# A nanobody against a Clostridium STAS domain-containing protein

Target, a STAS domain-containing protein from Clostridium: MFLKDGNYNEFGIEVSFNEFELYLNEISEETITLDIHGIVQTQVTFEQFCWYINEYKHSNKRTLVLEDLTESICSVFIDMKDIKHIIKGVHFYEDSYILILKHNIMYRLIVEY

Starting nanobody, numbered sequentially along the chain: DVQLVESGGGLVQPGGSLRLSCAASESISGILFMAWYRQGPGEQRELVAVIIDERFPFYADSVKGRFTISRDNAKNMVYLLMSNLRPEDTAVYYCNRDRNGPWGQGTQVTVSS

This is the structural model for those sequences.
């Protein structure tokens, strides 16, 4: 059976941030490519991936930070309130997670293994 | 409920190009995935390409590098640009949001010398 519940089994599975967090832990220190699509399209590679959440108590703002553990100063900051969907890819998207954000911004996180 | 009308097919020589169009009767802006499928003579319908919103296209291995899926949500249109066509690309082509939806009539693509 190819599809059962809408887009679930063919293209991807929408997951919670908690499930995504488990994945981020699993891929820590791996080589990660982040495809960023917004007003411009670009790609960032983290040779030794790490991540964390900054919490700003006074504003209730939570920011997901994606960065490299090496000597790189390149970091990607994502306001967590802007995340609309987190998709675990299947089939065509099988090696990746896709974040759909407000304002037509999309991130594709790819493990290089 | 969504009616889908495929067009742009035809007879073309190997190495040729065609651009398929899919017109939806309702807004597709809220539909995360749109895809092209094809069905050759005596074969089951197979996935060819899929796109998330207007951003992330993905392709079956057999068409990667030759086909380009795109989507214009404002016009309720999905497109498939086919280049370097081969006889094995001969099929009726269909667009849909997933394999379970109601199908249109499709558009016949025939690649023959």
């Amino acid at each position: 059976m190819f599809l059962k519940d809408g887009n679930y089994n063919e293209f991807g599975i929408e997951v919670s941030f908690n499930e995504f967090e488990l994945y981020l832990n699993e891929i820590s220190e791996e080589t990660i490519t982040l495809d960023i699509h917004g007003i411009v399209q670009t790609q960032v590679t983290f040779e030794q991936f790490c991540w964390y959440i900054n919490e700003y108590k006074h504003s209730n703002k939570r920011t997901l930070v994606l960065e490299d553990l090496t000597e790189s100063i390149c970091s990607v900051f994502i306001d967590m309130k802007d995340i609309k969907h987190i998709i675990k890819g299947v089939h065509f998207y099988e090696d990746s997670y896709i974040l759909i954000l407000k304002h037509n911004i999309m991130y594709r996180l790819i493990v290089e293994y | 409920d969504v009616q889908l009308v495929e067009s742009g097919g035809g007879l073309v020589q190997p190495g040729g190009s065609l651009r398929l169009s899919c017109a939806a009767s309702e807004s597709i802006s809220g539909i995360l995935f749109m895809a092209w499928y094809r069905q050759g003579p005596g074969e089951q319908r197979e996935l060819v390409a899929v796109i998330i919103d207007e951003r992330f296209p993905f392709y079956a291995d057999s068409v990667k590098g030759r086909f380009t899926i795109s989507r214009d949500n404002a016009k309720n249109m999905v497109y498939l640009l086919m280049s370097n066509l081969r006889p094995e690309d001969t099929a009726v082509y269909y667009c849909n949001r997933d394999r379970n939806g109601p199908w249109g009539q499709g558009t016949q693509v025939t690649v023959s010398s």

All structures and outcomes here are computed predictions, not laboratory measurements.

## The surface around target F11, F92 and Y93

The first candidate, F33->Y/F58->W, is predicted to weaken binding relative to the starting design, which remains the current lead. In that design, binder F33 in CDR1 rests against target F11, I87 and Y93, while binder F58 in CDR2 meets target F92 and Y93. Both mutations enlarge an aromatic side chain and may crowd this surface, but the candidate cannot be placed reliably on the target.

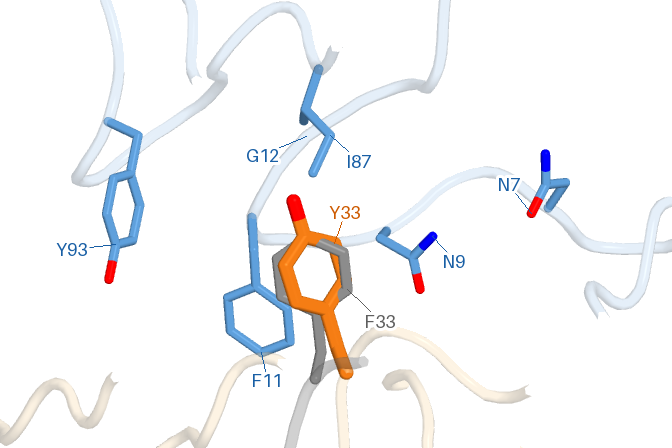
Binder F33->Y, with the old side chain in gray, the new one in orange and target residues, including F11, I87 and Y93, in blue. Throughout, dashed lines are the polar contacts of just the one model drawn; only those that persist from model to model count as bonds in the text.

With L32->W/F33->E, the modelled interaction gets weaker. Both original residues touch target I87, and the new contacts are uncertain. A glutamate would plausibly pay a price for shedding water among nonpolar groups, although the bulky tryptophan could also be responsible.

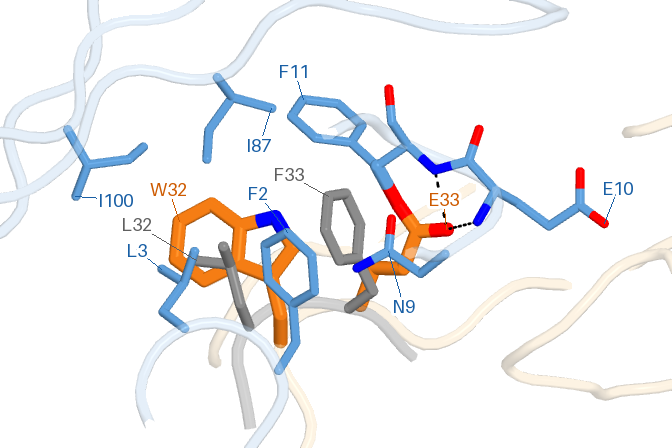
Binder L32->W/F33->E with target residues including F2, F11, I87 and I100.

F58->Y/D98->M is predicted to weaken binding. It adds a hydroxyl to the ring beside target F92 and Y93, and removes the charge of binder D98, a CDR3 residue that only grazes target E10 and F11. No dependable complex emerges to show which change matters.

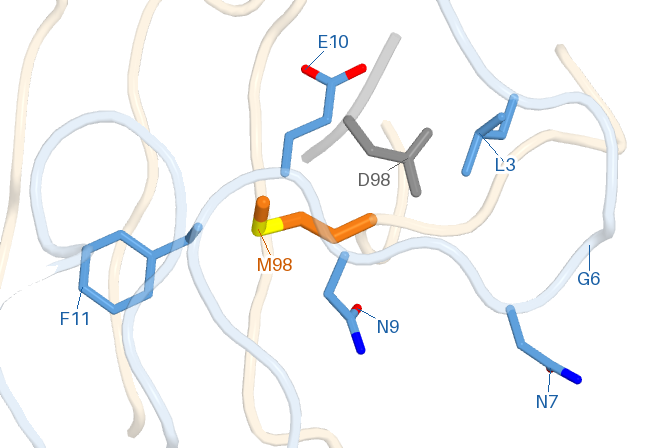
Binder D98->M with target residues including N9, E10 and F11.

For I52->K/F58->Y, the modelled interaction gets much weaker. Binder I52 in CDR2 sits against target Y93, I98 and M106, a largely nonpolar patch with little to offer a charged lysine. That mismatch is only an inference, since the candidate's placement is uncertain and position 58 changes too.

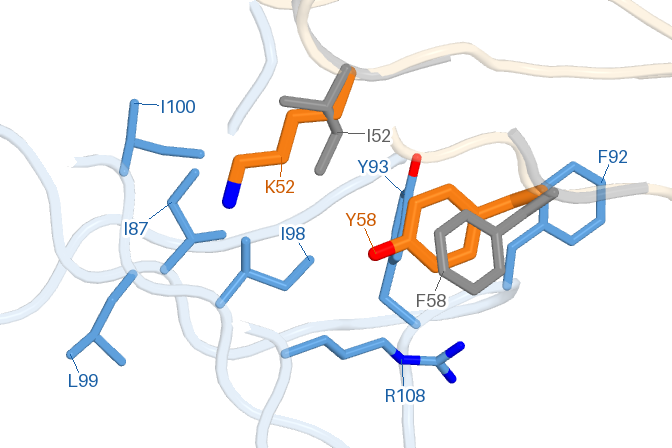
Binder I52->K/F58->Y laid onto the earlier design's pose, with target residues including F92, Y93 and I98.

D53->N/F58->V is predicted to strengthen binding greatly and becomes the current lead. Binder D53 has no consistent partner, whereas the neutral N53 lies against target M106. Binder V58 still reaches target F92 and Y93 with a much smaller side chain. Elsewhere, binder L32 gains target F2, and binder F33 gains target L3 and G12. Less bulk at 58 or less charge at 53 may let the nanobody settle more closely, but the two effects cannot be separated.

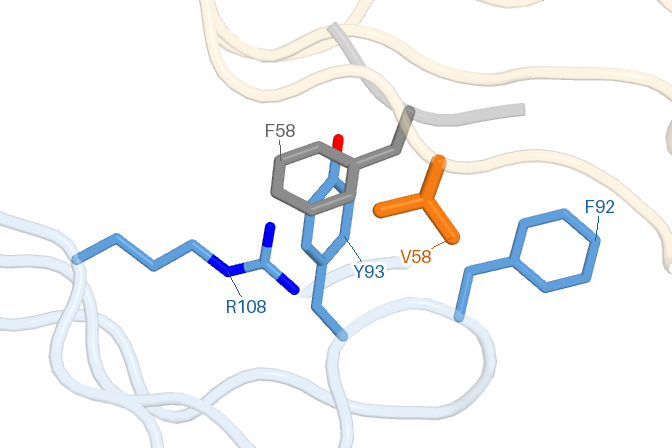
Binder F58->V with target F92, Y93 and R108.

## The target's N-terminus and the H37–M106 patch

G30->N/I31->D makes the modelled interaction weaker. In the current lead, both CDR1 residues brush target M1 and F2, and neither replacement holds a steady contact. Aspartate may be a poor neighbour for these nonpolar side chains, or the loop may miss the flexibility of glycine.

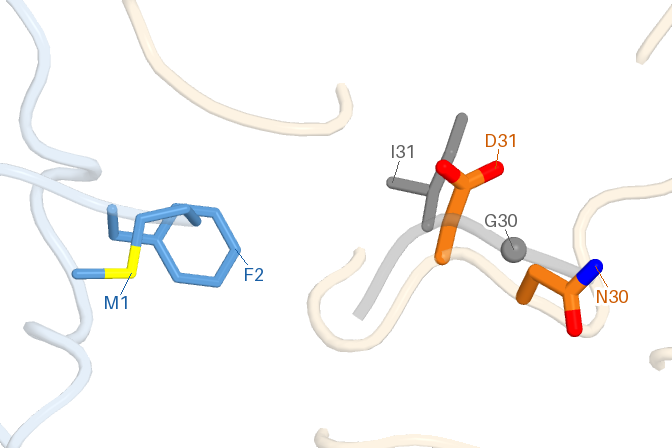
Binder G30->N/I31->D with target M1 and F2.

The next candidate, I31->F/F56->L, is predicted to weaken binding. Binder F56 in CDR2 spreads across target D35, H37, M106, Y107 and R108. Leucine keeps target H37 and M106, along with the backbone hydrogen bond to target Y93, but seems unable to cover the same area as a flat ring. Binder F31 loses the light contact with the target's N-terminus, and binder R55 shifts its hydrogen bond from target H37 to the backbone of target G38.

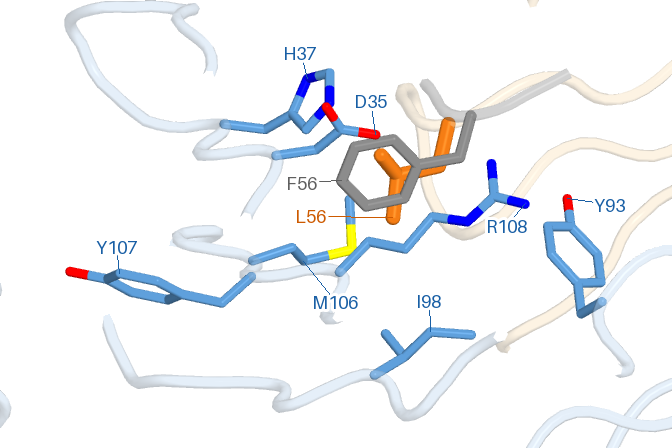
Binder F56->L with target residues including D35, H37, M106, Y107 and R108.

Under R55->Y/V58->L, the modelled interaction gets much weaker. Binder R55 hydrogen-bonds to target H37 and lies along H37, Q41 and M106, while the tyrosine meets only target N104. Binder L58 retains target Y93 but loses F92, so a longer side chain does not necessarily make more contact. Either loss could contribute.

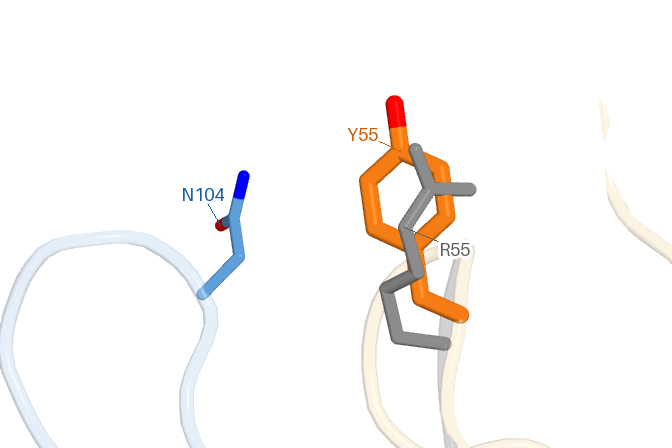
Binder R55->Y with target N104, the old binder laid onto the new pose.

F33->L/D98->E is predicted to weaken binding sharply. In the current lead, binder F33 contacts target L3, N9, F11, G12 and Y93, and binder D98 forms a salt bridge with target K4 while lying near the like-charged target E10. The candidate has no reliable bound arrangement. Both mutations look conservative, but leucine gives up the ring's broad face and glutamate extends the charge outward, so shape and reach may matter here.

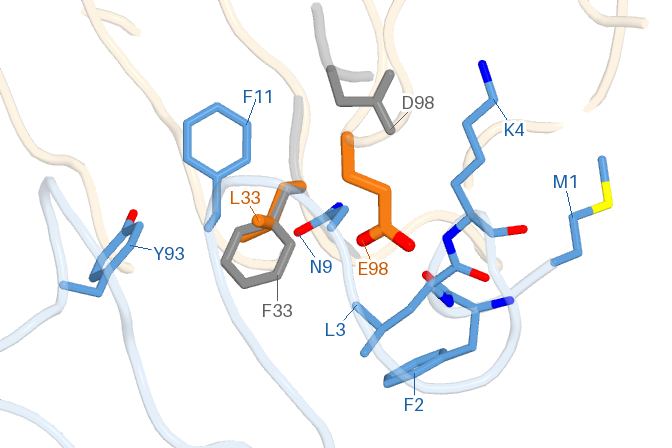
Binder F33->L/D98->E laid onto the earlier design's pose, with target residues including K4, N9, F11 and Y93.

With I52->F/R55->A, the modelled interaction gets stronger, and this candidate becomes the current lead. Binder F52 keeps target I98 and M106, reaches target I87 and I100, and trades packing against target Y93 for a backbone hydrogen bond to it. Binder A55 still touches target H37 but gives up arginine's hydrogen bond and other contacts. Binder F56 gains target I98 and binder D98 hydrogen-bonds to target N9, while binder L32 and F33 lose target F2 and L3, respectively. The larger ring plausibly fills the hydrophobic patch better, though removing the arginine may also help.

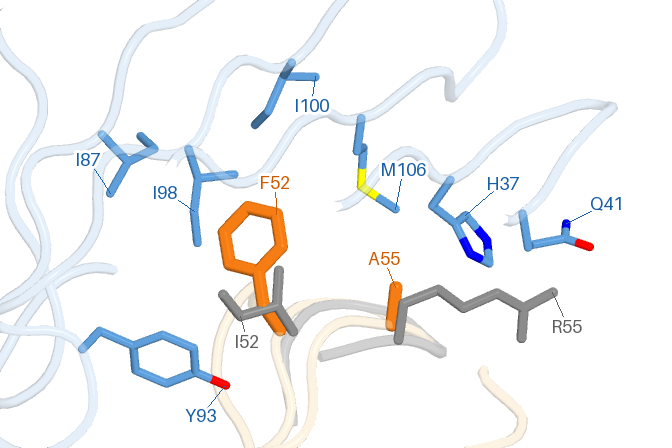
Binder I52->F/R55->A with target residues including H37, I87, I98, I100 and M106.

## CDR2 and CDR3 across the target face

F56->S/D98->A is predicted to weaken binding greatly. Serine is too small to replace a ring that spans target H37, I98, M106 and their neighbours, and alanine cannot make aspartate's side-chain interactions near target N9. Both are plausible costs, although the new complex is too uncertain to confirm either.

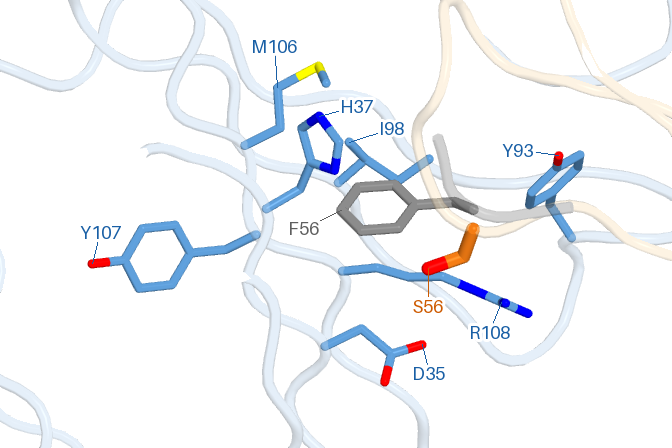
Binder F56->S laid onto the earlier design's pose, with target residues including H37, I98, M106 and R108.

The modelled interaction gets weaker with V58->H/R99->I. Histidine meets target F92 and Y93 as valine does, and binder I99 touches target E10 without the backbone hydrogen bond that R99 makes. Further away, binder A35 loses target F11, binder V50 loses target F92, and binder F52 loses its backbone hydrogen bond to target Y93. This pattern suggests a shift in how the whole nanobody sits.

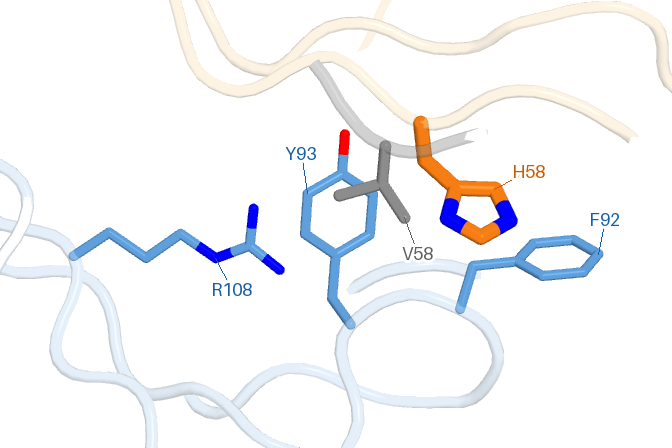
Binder V58->H with target F92, Y93 and R108.

V58->W/D98->Q is predicted to weaken binding by a wide margin. Tryptophan keeps target F92 and Y93, but binder Q98 loses the hydrogen bond to target N9 and merely skims target E10. Binder A35, V50 and F52 lose the same contacts as in the previous candidate. Since both candidates enlarge position 58, bulk there may prop the neighbouring surfaces apart.

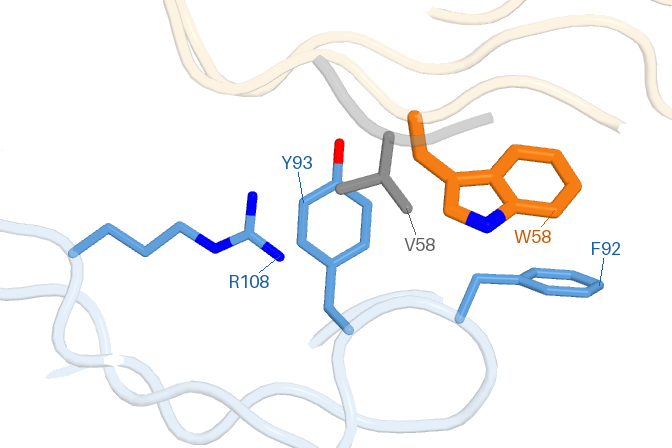
Binder V58->W with target F92, Y93 and R108.

For P57->N/R97->Y, the modelled interaction gets much weaker. Binder R97 hydrogen-bonds to target N7 and the backbone of target G6, an arrangement tyrosine is unlikely to reproduce. Binder P57 has only glancing contact with target Y93 and R108, but its rigidity may help shape CDR2. Without a trustworthy placement of the candidate, both explanations stay open.

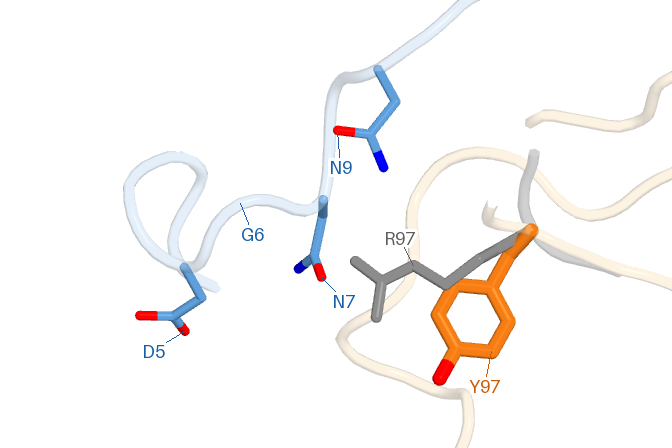
Binder R97->Y laid onto the earlier design's pose, with target D5, G6, N7 and N9.

## The edge of CDR1 and the CDR2 contacts

S29->R/F52->M leaves predicted binding about the same, and the current lead is kept. Neither serine nor arginine at binder position 29 engages the target consistently. Binder M52 keeps target I98 and M106 and the backbone hydrogen bond to target Y93, and it leans on Y93 in place of target I87 and I100. Binder F33 regains target L3 and binder R97 reaches target K4, while binder F56 loses target I98. A flexible hydrophobic side chain appears to be an acceptable substitute for the ring at 52.

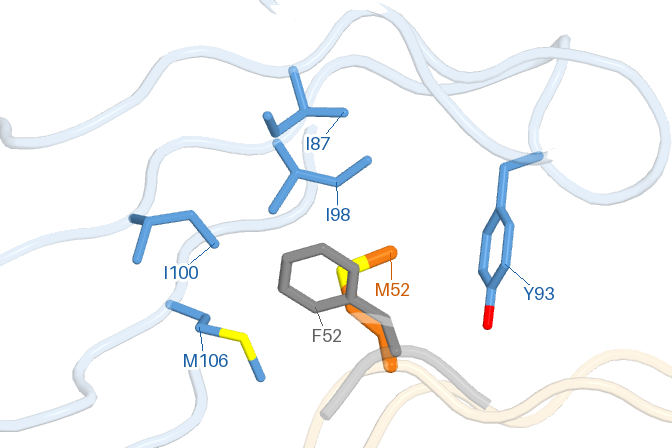
Binder F52->M with target I87, Y93, I98, I100 and M106.

S29->I/E54->T is predicted to weaken binding greatly. Binder S29 has no lasting target contact, binder E54 only brushes target H37, and the candidate's position on the target is unresolved. The contacts do not explain so large an effect.

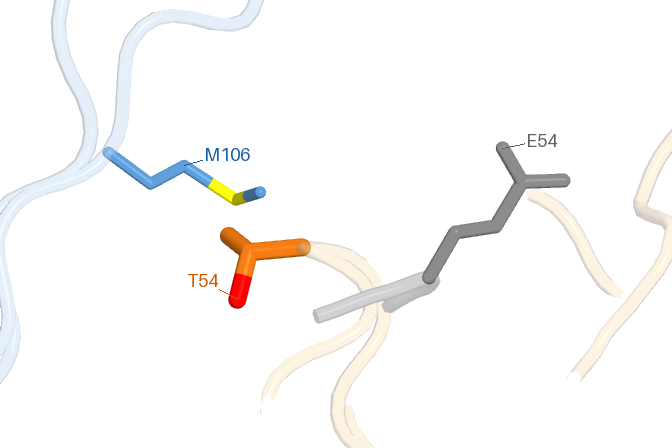
Binder E54->T laid onto the earlier design's pose, with target M106.

With G30->N/Y59->E, the modelled interaction gets stronger, making this the current lead. Binder G30's backbone hydrogen bond to target N7 gives way to light contact between N30 and target M1 and F2. Binder position 59 just grazes target F92 before and after. The visible gains lie elsewhere, as binder L32 recovers target F2 and binder F33 recovers target L3, perhaps because CDR1 shifts. G30->N also appears in the earlier, unfavorable pairing with I31->D, so it cannot be assumed to help by itself.

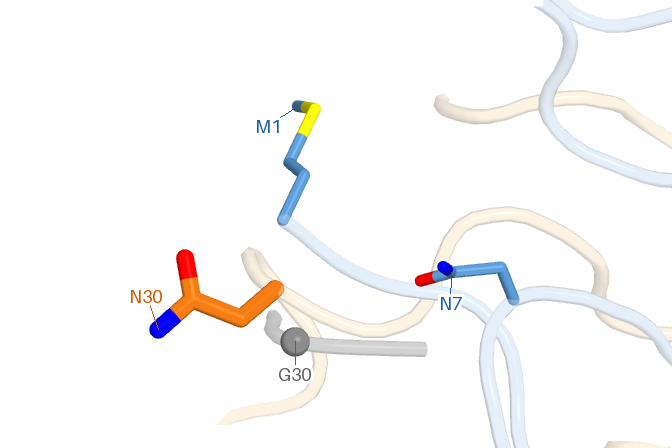
Binder G30->N with target M1 and N7.

## The interface as a whole

The best design overall carries G30->N/I52->F/D53->N/R55->A/F58->V/Y59->E. It is predicted to bind much more strongly than the starting nanobody, and its interface is modelled with confidence.

Final sequence: DVQLVESGGGLVQPGGSLRLSCAASESISNILFMAWYRQGPGEQRELVAVIFNEAFPVEADSVKGRFTISRDNAKNMVYLLMSNLRPEDTAVYYCNRDRNGPWGQGTQVTVSS

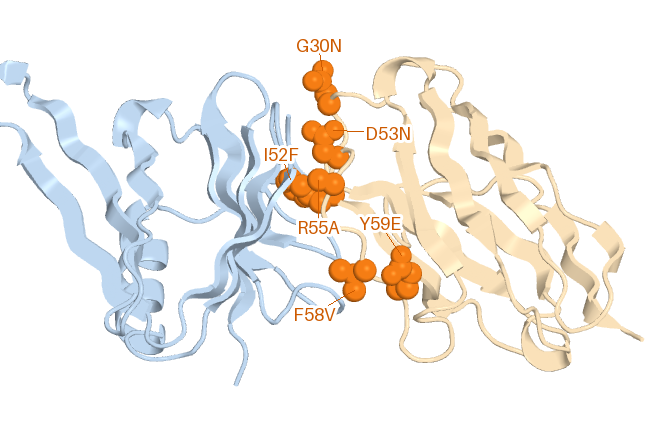
The final complex, with the target in pale blue, the binder in pale orange and side chains that differ from the start as orange spheres.

The predictions favor a hydrophobic centre built on binder positions 33, 52 and 56. Phenylalanine suits 33, against target L3, F11, G12, I87 and Y93, and also 56, across target D35, H37, I98 and M106 to R108. Position 52 suits a large nonpolar residue, phenylalanine or methionine, against target I98 and M106. Backbone hydrogen bonds link binder V50, F52 and F56 to target Y93. Around this centre, binder L32 covers the target's N-terminus, and binder A35, L47, V50 and A60 line the patch formed by target F11 and F92.

Nearby, the favored combination has a compact valine at binder position 58, a neutral asparagine at 53 and alanine at 55. On the polar side, binder D98 forms a salt bridge with target K4, while binder R99 and Y37 engage target E10 through a salt bridge and hydrogen bonds.

The predictions disfavor candidates that put charge at binder position 33 or 52, shrink the rings at 33 or 56, exceed valine's size at 58, or replace I31 or the charged residues from 97 to 99. Even lightly contacting positions such as binder E54 and P57 may not be free to vary. Because every candidate changes two residues, these preferences are inferences from paired mutations.